# Side-chain swaps in a minibinder for carboxylesterase 2

The target is carboxylesterase 2 from Bacillota.

Target sequence: MIYELRRPKTIDPEKNYPALFVMHGIGSNEQNMLSLVEGLEKQFFIFSIRGHLVQPPGFAYFTIQGYGKPHREIFDEAIIKLTSFIDYATEQYPLDLKKLYLMGFSQGAILSMTLGLTLGDRIKGIIALSGYIPEFVKEEYNIQSLNQMSLFISHGEIDQVLPYEWGIANNEYFKELGATVTFKSYQVGHTVSMQNLQDYLNWLQDSLDK

Starting binder: MEEEKKALKDALRDAFKNGEQYFPVIYQVVVEDKDEELAYYAQDLVEKYRKEFGDDNFFFPFA

The predicted pose of the binder on its target:
């Protein structure tokens, strides 16, 4: 997979660093997500991953059959490719394997939550912005223990692309599986507000300090 | 194509002017119609109008 890397200017050869894997929304790209994580490269290895499908004016990780219904085979392939990329990064870079984080908006949030369910305790935390969890993931994927995972889940209350109720459902689902969830909502549509950004940055710093 | 571009431009500008969500406007063209030329044009418009209407508190060229 194609990706953008950001990292601390000076690397201590005796230190392993927290990692943040970042996934964009449909028709977007790996460059657009970098503004949402600006400044974090002082502490993190940041991998902003490009979707492998062309979706002008950008890229995508999967296609949909209908509202909230990803094409199963294409979705499964995206999860396999992203899992392989995470494995590659943990082998190639000095990453702290106890501090692996996922982040995504829209399509990227859907993938971040699905990866959390399949990778379980390999992932310390997830920032999931305005996504959902496909029913076939809940019903057919091999879901791991999440007892040590924490999530920041957020959604716009007037989102006309992915309903706010789906954000509520994400929060409930991860809590039922034993994860610690911080759920935030904002009076916006399908977007990330400045308060949303400040809140997940604060959450992430708190998570790192634990 | 010029009529489609004008319609898209007017709809996007109206969304920004009224503080409405623009993503539903471009979702149809980009995702359902899969019109590559209009999709690139829509991206340029969104970036233009985001700057014109001073949307410093929100991040999205496209999503």
């Amino acid at each position: 997979m194609i990706y953008e890397l950001r990292r601390p200017k000076t690397i201590d050869p005796e230190k392993n660093y927290p990692a943040l894997f970042v996934m964009h929304g449909i028709g977007s790209n790996e460059q657009n997500m970098l503004s949402l994580v600006e400044g974090l490269e002082k502490q993190f290895f940041i991998f902003s991953i490009r979707g492998h499908l062309v979706q002008p004016p950008g890229f995508a990780y999967f296609t949909i059959q209908g509202y909230g219904k990803p094409h199963r085979e294409i979705f499964d392939e995206a999860i396999i490719k992203l899992t392989s990329f995470i494995d590659y990064a943990t082998e190639q870079y000095p990453l702290d394997l106890k501090k692996l984080y996922l982040m995504g908006f829209s399509q990227g949030a859907i993938l971040s939550m699905t990866l959390g369910l399949t990778l379980g305790d390999r992932i310390k935390g997830i920032i999931a912005l305005s996504g959902y969890i496909p029913e076939f993931v809940k019903e057919e994927y091999n879901i791991q223990s999440l007892n040590q995972m924490s999530l920041f889940i957020s959604h716009g209350e007037i989102d006309q692309v992915l309903p706010y109720e789906w954000g509520i459902a994400n929060n409930e689902y991860f809590k039922e599986l034993g994860a610690t969830v911080t759920f935030k909502s904002y009076q916006v549509g399908h977007t990330v507000s400045m308060q949303n950004l400040q809140d997940y940055l604060n959450w992430l710093q708190d998570s790192l300090d634990k | 194509m010029e009529e489609e571009k004008k319609a898209l431009k007017d709809a996007l500008r109206d969304a920004f002017k009224n503080g409405e969500q623009y993503f539903p406007v471009i979702y149809q063209v980009v995702v359902e119609d899969k019109d590559e030329e209009l999709a690139y044009y829509a991206q340029d418009l969104v970036e233009k109008y985001r700057k014109e209407f001073g949307d410093d508190n929100f991040f999205f060229p496209f999503a």

All structures and outcomes here are computed rather than measured, so they may be mistaken.

## 1. F23E and Q43R

The starting binder has no reliable placement, so Phe23 in helix 2 and Gln43 in helix 3 have no assignable contacts. The modelled interface improves greatly, and this variant becomes the working design. Glu23 lies against target His190, and Arg43 against target Pro57. Glutamate may suit the polar histidine, while arginine's long stem can cover a proline ring, but neither swap is tested alone.

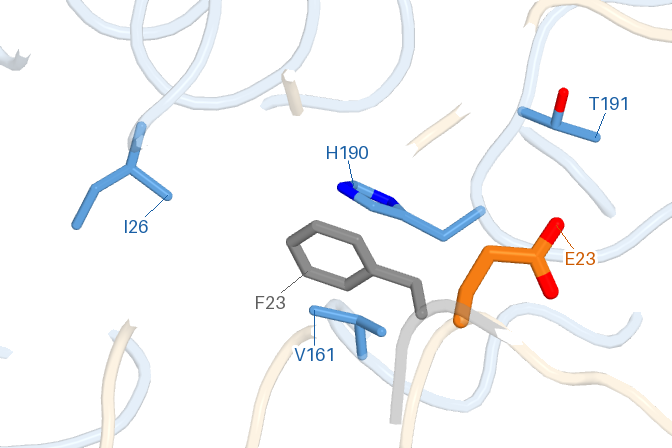
F23E near target His190 and Thr191, with the old side chain gray, the new one orange and target residues blue. These views use one predicted model apiece and draw its polar contacts as dashes; the text goes by what most predictions agree on, which may be fewer bonds.

## 2. Y40L and A63L

Binder Tyr40 in helix 3 touches target Pro56 and Pro57, and the terminal Ala63 shares a backbone hydrogen bond with target Ile26. The ranking is essentially unchanged, so the working design stays. Leu40 keeps only target Pro57, while Leu63 touches target Ile26 and hydrogen-bonds through its backbone to Ser106. Gains and losses may cancel.

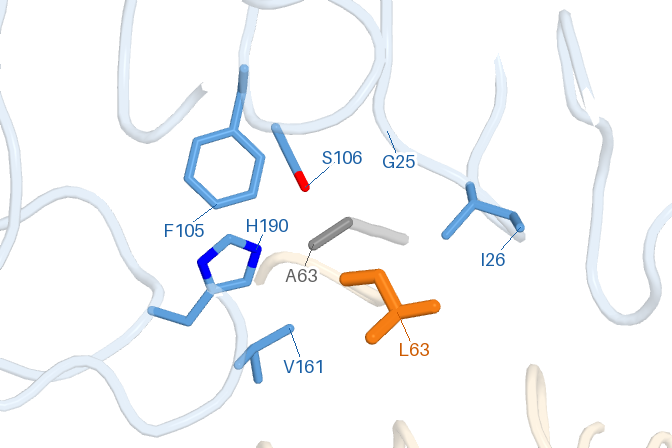
A63L near target Ile26, Phe105 and Ser106.

## 3. F58L and P61E

In the binder's tail loop, Phe58 touches target Leu36 and Val192, and its backbone hydrogen-bonds to Thr191 and Val192. Binder Pro61 grazes target Gly27, Ser28 and Pro57. The variant ranks far lower and is dropped. It has no dependable pose, perhaps because the tail needs aromatic bulk, proline's stiffness or both.

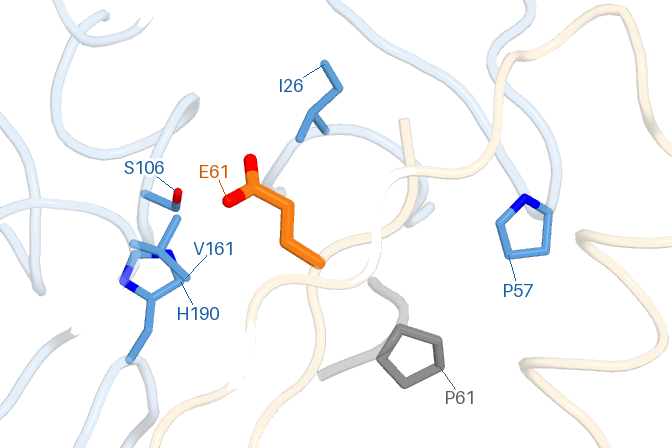
P61E overlaid on the earlier pose, near target Ile26, Ser106 and His190.

## 4. E36I and D56Y

Binder Glu36 in helix 3 rests on target Pro56, and Asp56 in the tail brushes target Met194. The modelled interface deteriorates sharply, and neither swap is kept. No clear placement remains, which these modest contacts do not explain.

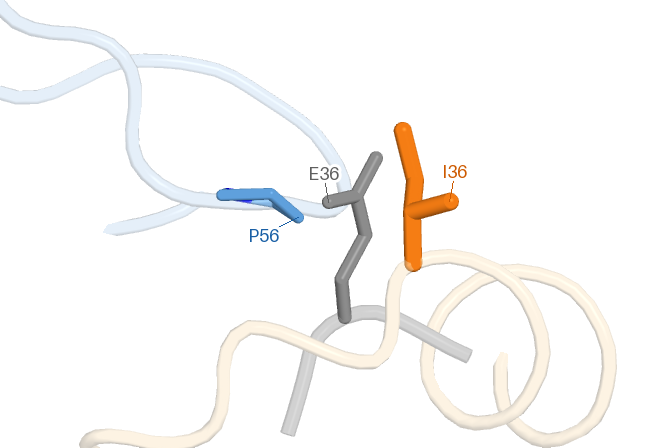
E36I overlaid on the earlier pose, beside target Pro56.

## 5. E36P and F59S

Binder Glu36 touches target Pro56, while Phe59 in the tail has no consistent partner. The pair is predicted to destabilize the complex greatly and is set aside. The pose becomes uncertain. Proline may disturb helix 3, or serine may remove useful nonpolar surface from the tail.

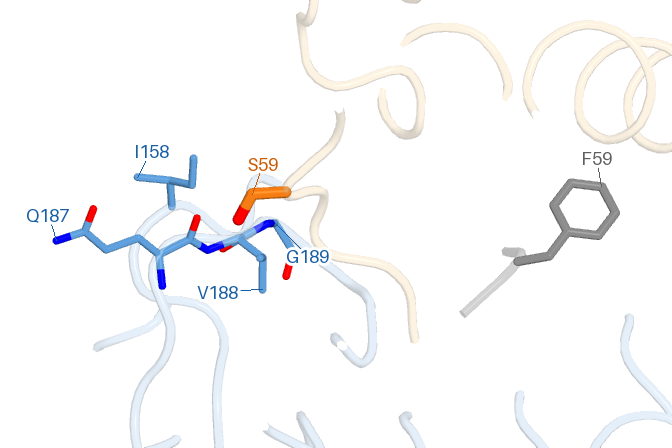
F59S overlaid on the earlier pose, near target Ile158 and Val188.

## 6. V30M and E36Q

Binder Val30 in helix 2 touches target Pro57 and makes a backbone hydrogen bond to Gln55; binder Glu36 sits on target Pro56. This variant ranks far higher and becomes the working design. Met30 reaches target Ile26, Gly27 and Gln55, and Gln36 stays on Pro56. Binder Arg43 gains a hydrogen bond to the backbone of target Pro57. A neutral amide may be easier to bury against proline than a charge, though either swap could be responsible.

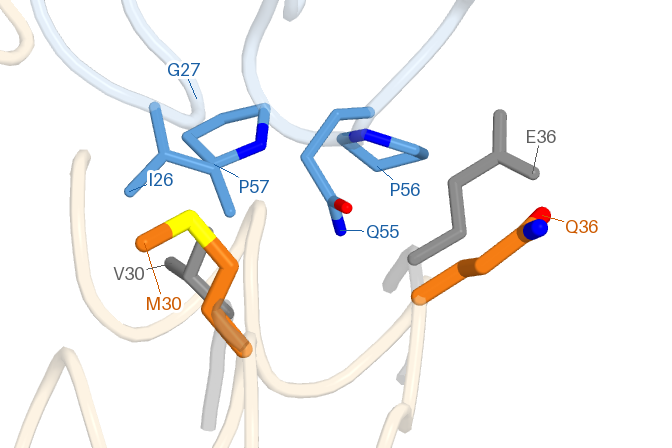
V30M and E36Q near target Ile26, Gly27, Gln55 and Pro56.

## 7. Q21M and F58V

Binder Gln21, in a loop, hydrogen-bonds to the backbone of target Ile158 and touches Gln160. Binder Phe58 now lies on target Val188, Thr191 and Ser193. The variant ranks much lower and is discarded. Met21 touches the same partners without the hydrogen bond, Val58 shifts to target Leu36, Met194 and Leu197, and binder Pro61 leaves target Phe105. Both the missing amide and the rearranged tail are plausible costs.

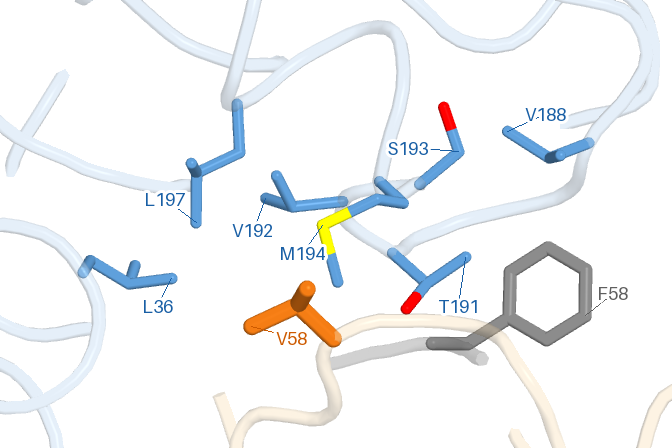
F58V near target Leu36, Val192, Met194 and Leu197.

## 8. Y27G and F58L

Binder Tyr27 in helix 2 nestles among target Ile26, Val161 and His190; binder Phe58 meets target Val188, Thr191 and Ser193. The modelled interface deteriorates severely, so the working design stands. No trustworthy pose emerges. Glycine removes the ring and may loosen the helix, although F58L also appears in variant 3 and could contribute.

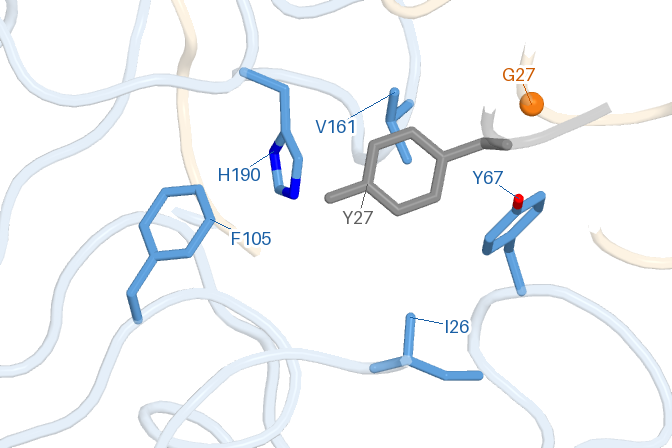
Y27G overlaid on the earlier pose, near target Ile26, Val161 and His190.

## 9. Q21N and E23K

Binder Gln21 hydrogen-bonds to target Ile158, and binder Glu23 touches target His190. Ranking far lower, this variant is dropped. Its placement is unresolved. Asparagine may be too short for the hydrogen bond, and lysine reverses the charge beside the histidine.

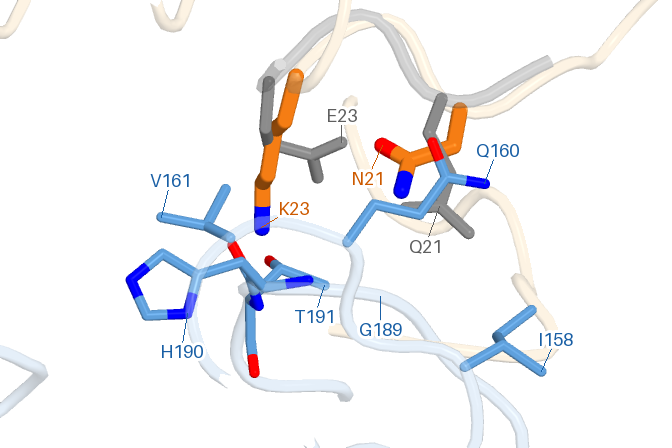
Q21N and E23K overlaid on the earlier pose, near target Ile158, Gln160 and His190.

## 10. Y40F and P61E

Binder Tyr40 covers target Pro56 and Pro57. Binder Pro61 now touches target Phe105, with backbone hydrogen bonds to Ser28 and Asn32. The swaps are predicted to destabilize the complex strongly and are not kept. The binder has no settled position. Since variant 2 tolerates losing the tyrosine, the charge and flexibility of Glu61 seem the likelier cause.

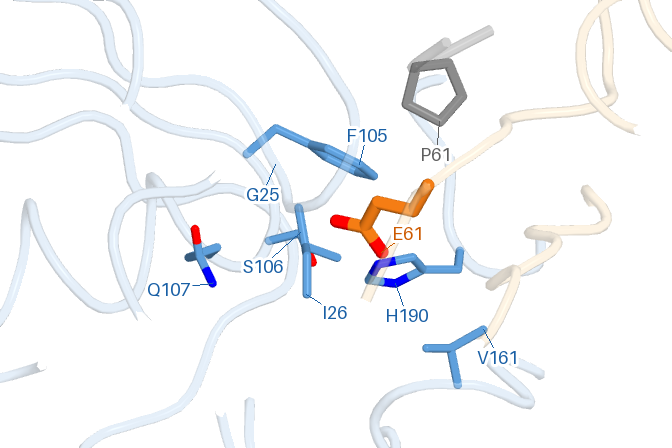
P61E overlaid on the earlier pose, near target Ile26, Phe105 and Ser106.

## 11. M30R and E32I

In helix 2, binder Met30 contacts target Ile26, Gly27 and Gln55, while binder Glu32 skims target Tyr67. The variant ranks far lower and is set aside. It lacks a convincing pose, possibly because arginine brings a charge to a partly nonpolar patch, or because isoleucine makes an exposed position greasy.

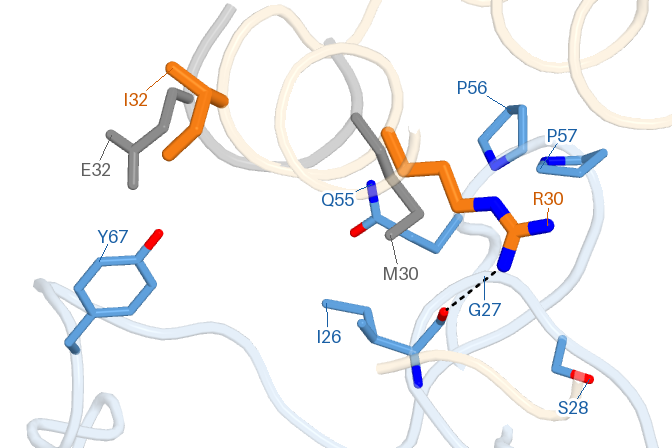
M30R and E32I near target Ile26, Gln55 and Tyr67.

## 12. Y40F and P61N

Again, binder Tyr40 starts on target Pro56 and Pro57, and binder Pro61 on target Phe105. The modelled interface deteriorates greatly, leaving the working design unchanged. No reliable contacts can be assigned. Asparagine is neutral, so charge alone seems unlikely to explain the results at position 61; losing the proline ring fits better.

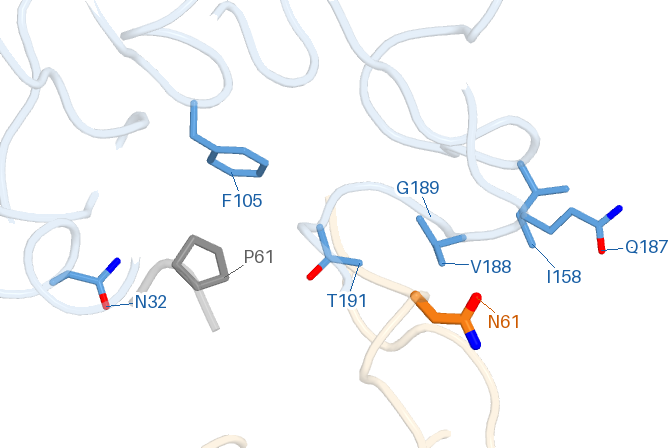
P61N overlaid on the earlier pose, near target Asn32, Phe105 and Thr191.

## 13. Q28K and M30V

Binder Gln28 in helix 2 has no lasting target contact, and Met30 touches target Ile26, Gly27 and Gln55. The variant ranks higher and becomes the working design. Val30 regains target Pro57 and its backbone hydrogen bond to Gln55, and binder Ala39 returns to target Pro56, though binder Arg43 loses its hydrogen bond. Lys28 finds no steady partner, so any effect it has is probably indirect. Met30 is evidently dispensable here, which hints that Gln36 matters in variant 6.

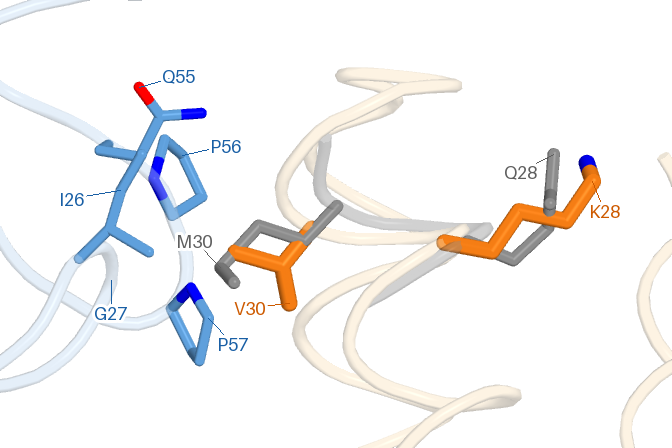
Q28K and M30V, with target Ile26, Gln55 and Pro57.

## 14. N57D and F59L

In the tail, binder Asn57 touches target Thr191. Binder Phe59 now sits among target Asn32, Leu36, Phe105 and Val192, with a backbone hydrogen bond to Thr191. A large destabilization is predicted, and the pair is dropped. Asp57 keeps its partner, but Leu59 loses target Asn32, as does the backbone of binder Phe60. Leucine may fill the site less fully, or the added charge may be costly.

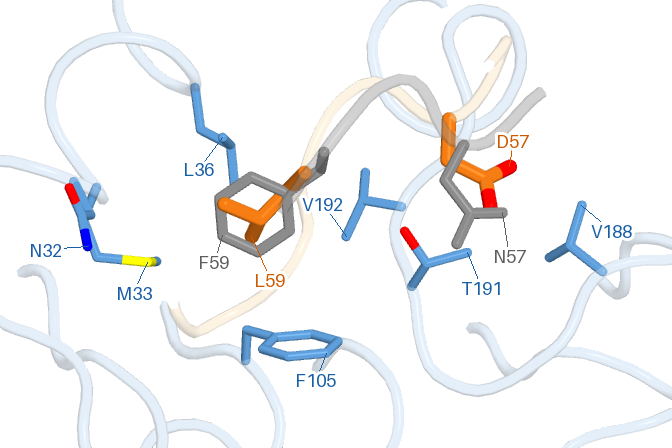
N57D and F59L near target Asn32, Leu36, Phe105 and Thr191.

## 15. Y27F and V30A

Binder Tyr27 contacts target Ile26, Val161 and His190, and binder Val30 rests on target Pro57. This variant ranks much lower and is not carried forward. Phe27 keeps target Val161 but trades its other partners for Ile64 and Tyr67. Ala30 retains the backbone hydrogen bond but loses target Pro57. The hydroxyl may orient the ring toward the histidine, and alanine is probably too small to reach the proline.

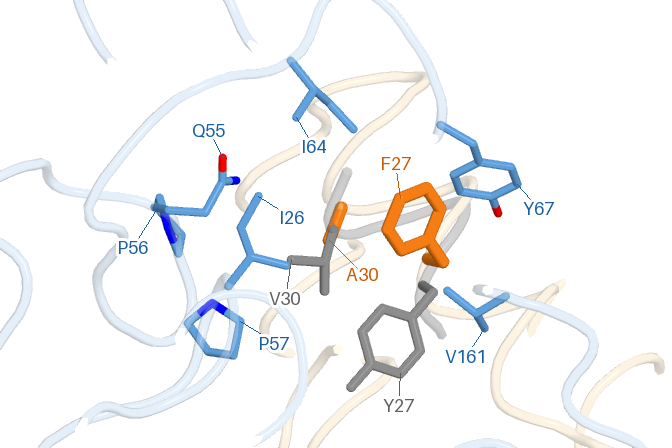
Y27F and V30A near target Pro57, Ile64, Tyr67 and Val161.

## 16. Y27Q and Y40Q

Binder Tyr27 lies against target Ile26, Val161 and His190, and binder Tyr40 against target Pro56 and Pro57. The modelled interface deteriorates steeply, and the working design stays. No firm pose survives. Flexible, polar glutamine probably cannot replace a broad ring on these largely nonpolar surfaces.

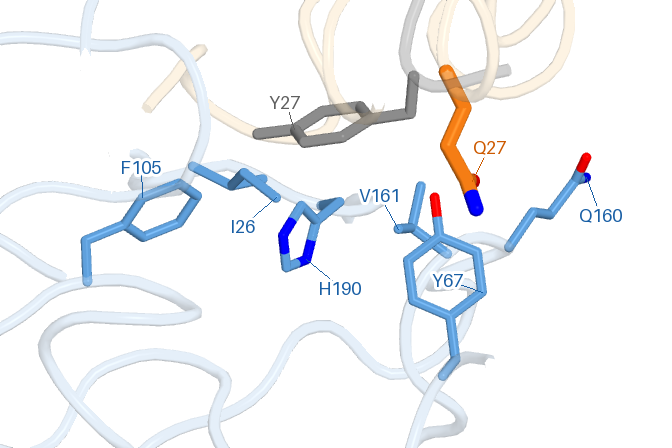
Y27Q overlaid on the earlier pose, near target Ile26, Val161 and His190.

## 17. A39S and P61Q

Binder Ala39 in helix 3 touches target Pro56; binder Pro61 meets target Phe105 and makes a backbone hydrogen bond to Ser28. The variant ranks far lower and is dropped. Its placement is uncertain, as with every replacement of Pro61, though serine's hydroxyl may also suit the target proline poorly.

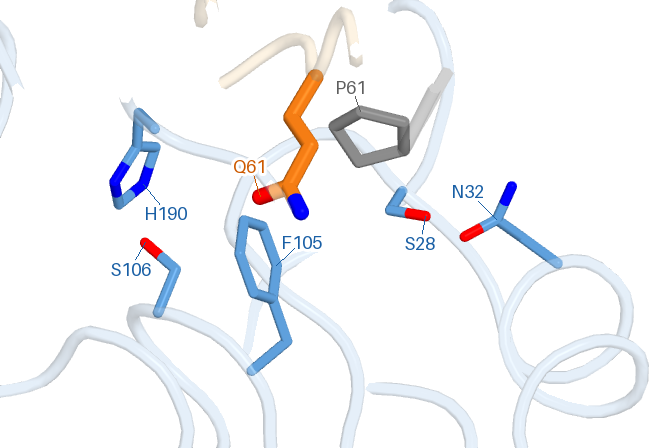
P61Q overlaid on the earlier pose, near target Ser28, Asn32 and Phe105.

## What the predictions favor

The best design is variant 13, which carries F23E, Q28K, E36Q and Q43R and ranks far higher than the start.

Final binder: MEEEKKALKDALRDAFKNGEQYEPVIYKVVVEDKDQELAYYARDLVEKYRKEFGDDNFFFPFA

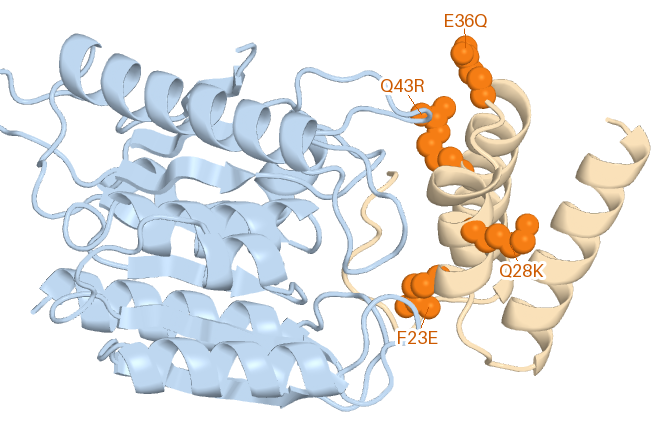
The final complex, with the target pale blue, the binder pale orange and side chains that differ from the start as orange spheres.

Its confidently modelled interface has three parts. Because the swaps come in pairs, preferences at single positions remain inferences.

In and just before helix 2, the predictions favor a long amide at binder position 21 to reach the backbone of target Ile158, glutamate at 23 beside target His190, and tyrosine at 27 among target Ile26, Val161 and His190. Nonpolar residues follow: binder Val30 meets target Pro57, and binder Val31 meets target Ile26, Ile64 and Tyr67. Methionine is also accommodated at 30.

Helix 3 covers target Pro56 and Pro57 with neutral Gln36, small Ala39, bulky Tyr40 and long Arg43. Leucine appears tolerable at 40.

In the tail, the predictions favor rings: binder Phe58 on target Met194 and Leu197, binder Phe59 on target Leu36, Phe105 and Val192, and binder Pro61 on target Phe105. Binder Phe62, never varied, touches target Gly27 and Pro57.

The rankings argue against shrinking the binder's aromatics at 27, 58 and 59, replacing Pro61 with a polar residue, giving up the Gln21 hydrogen bond, or placing a positive charge at 23 or 30.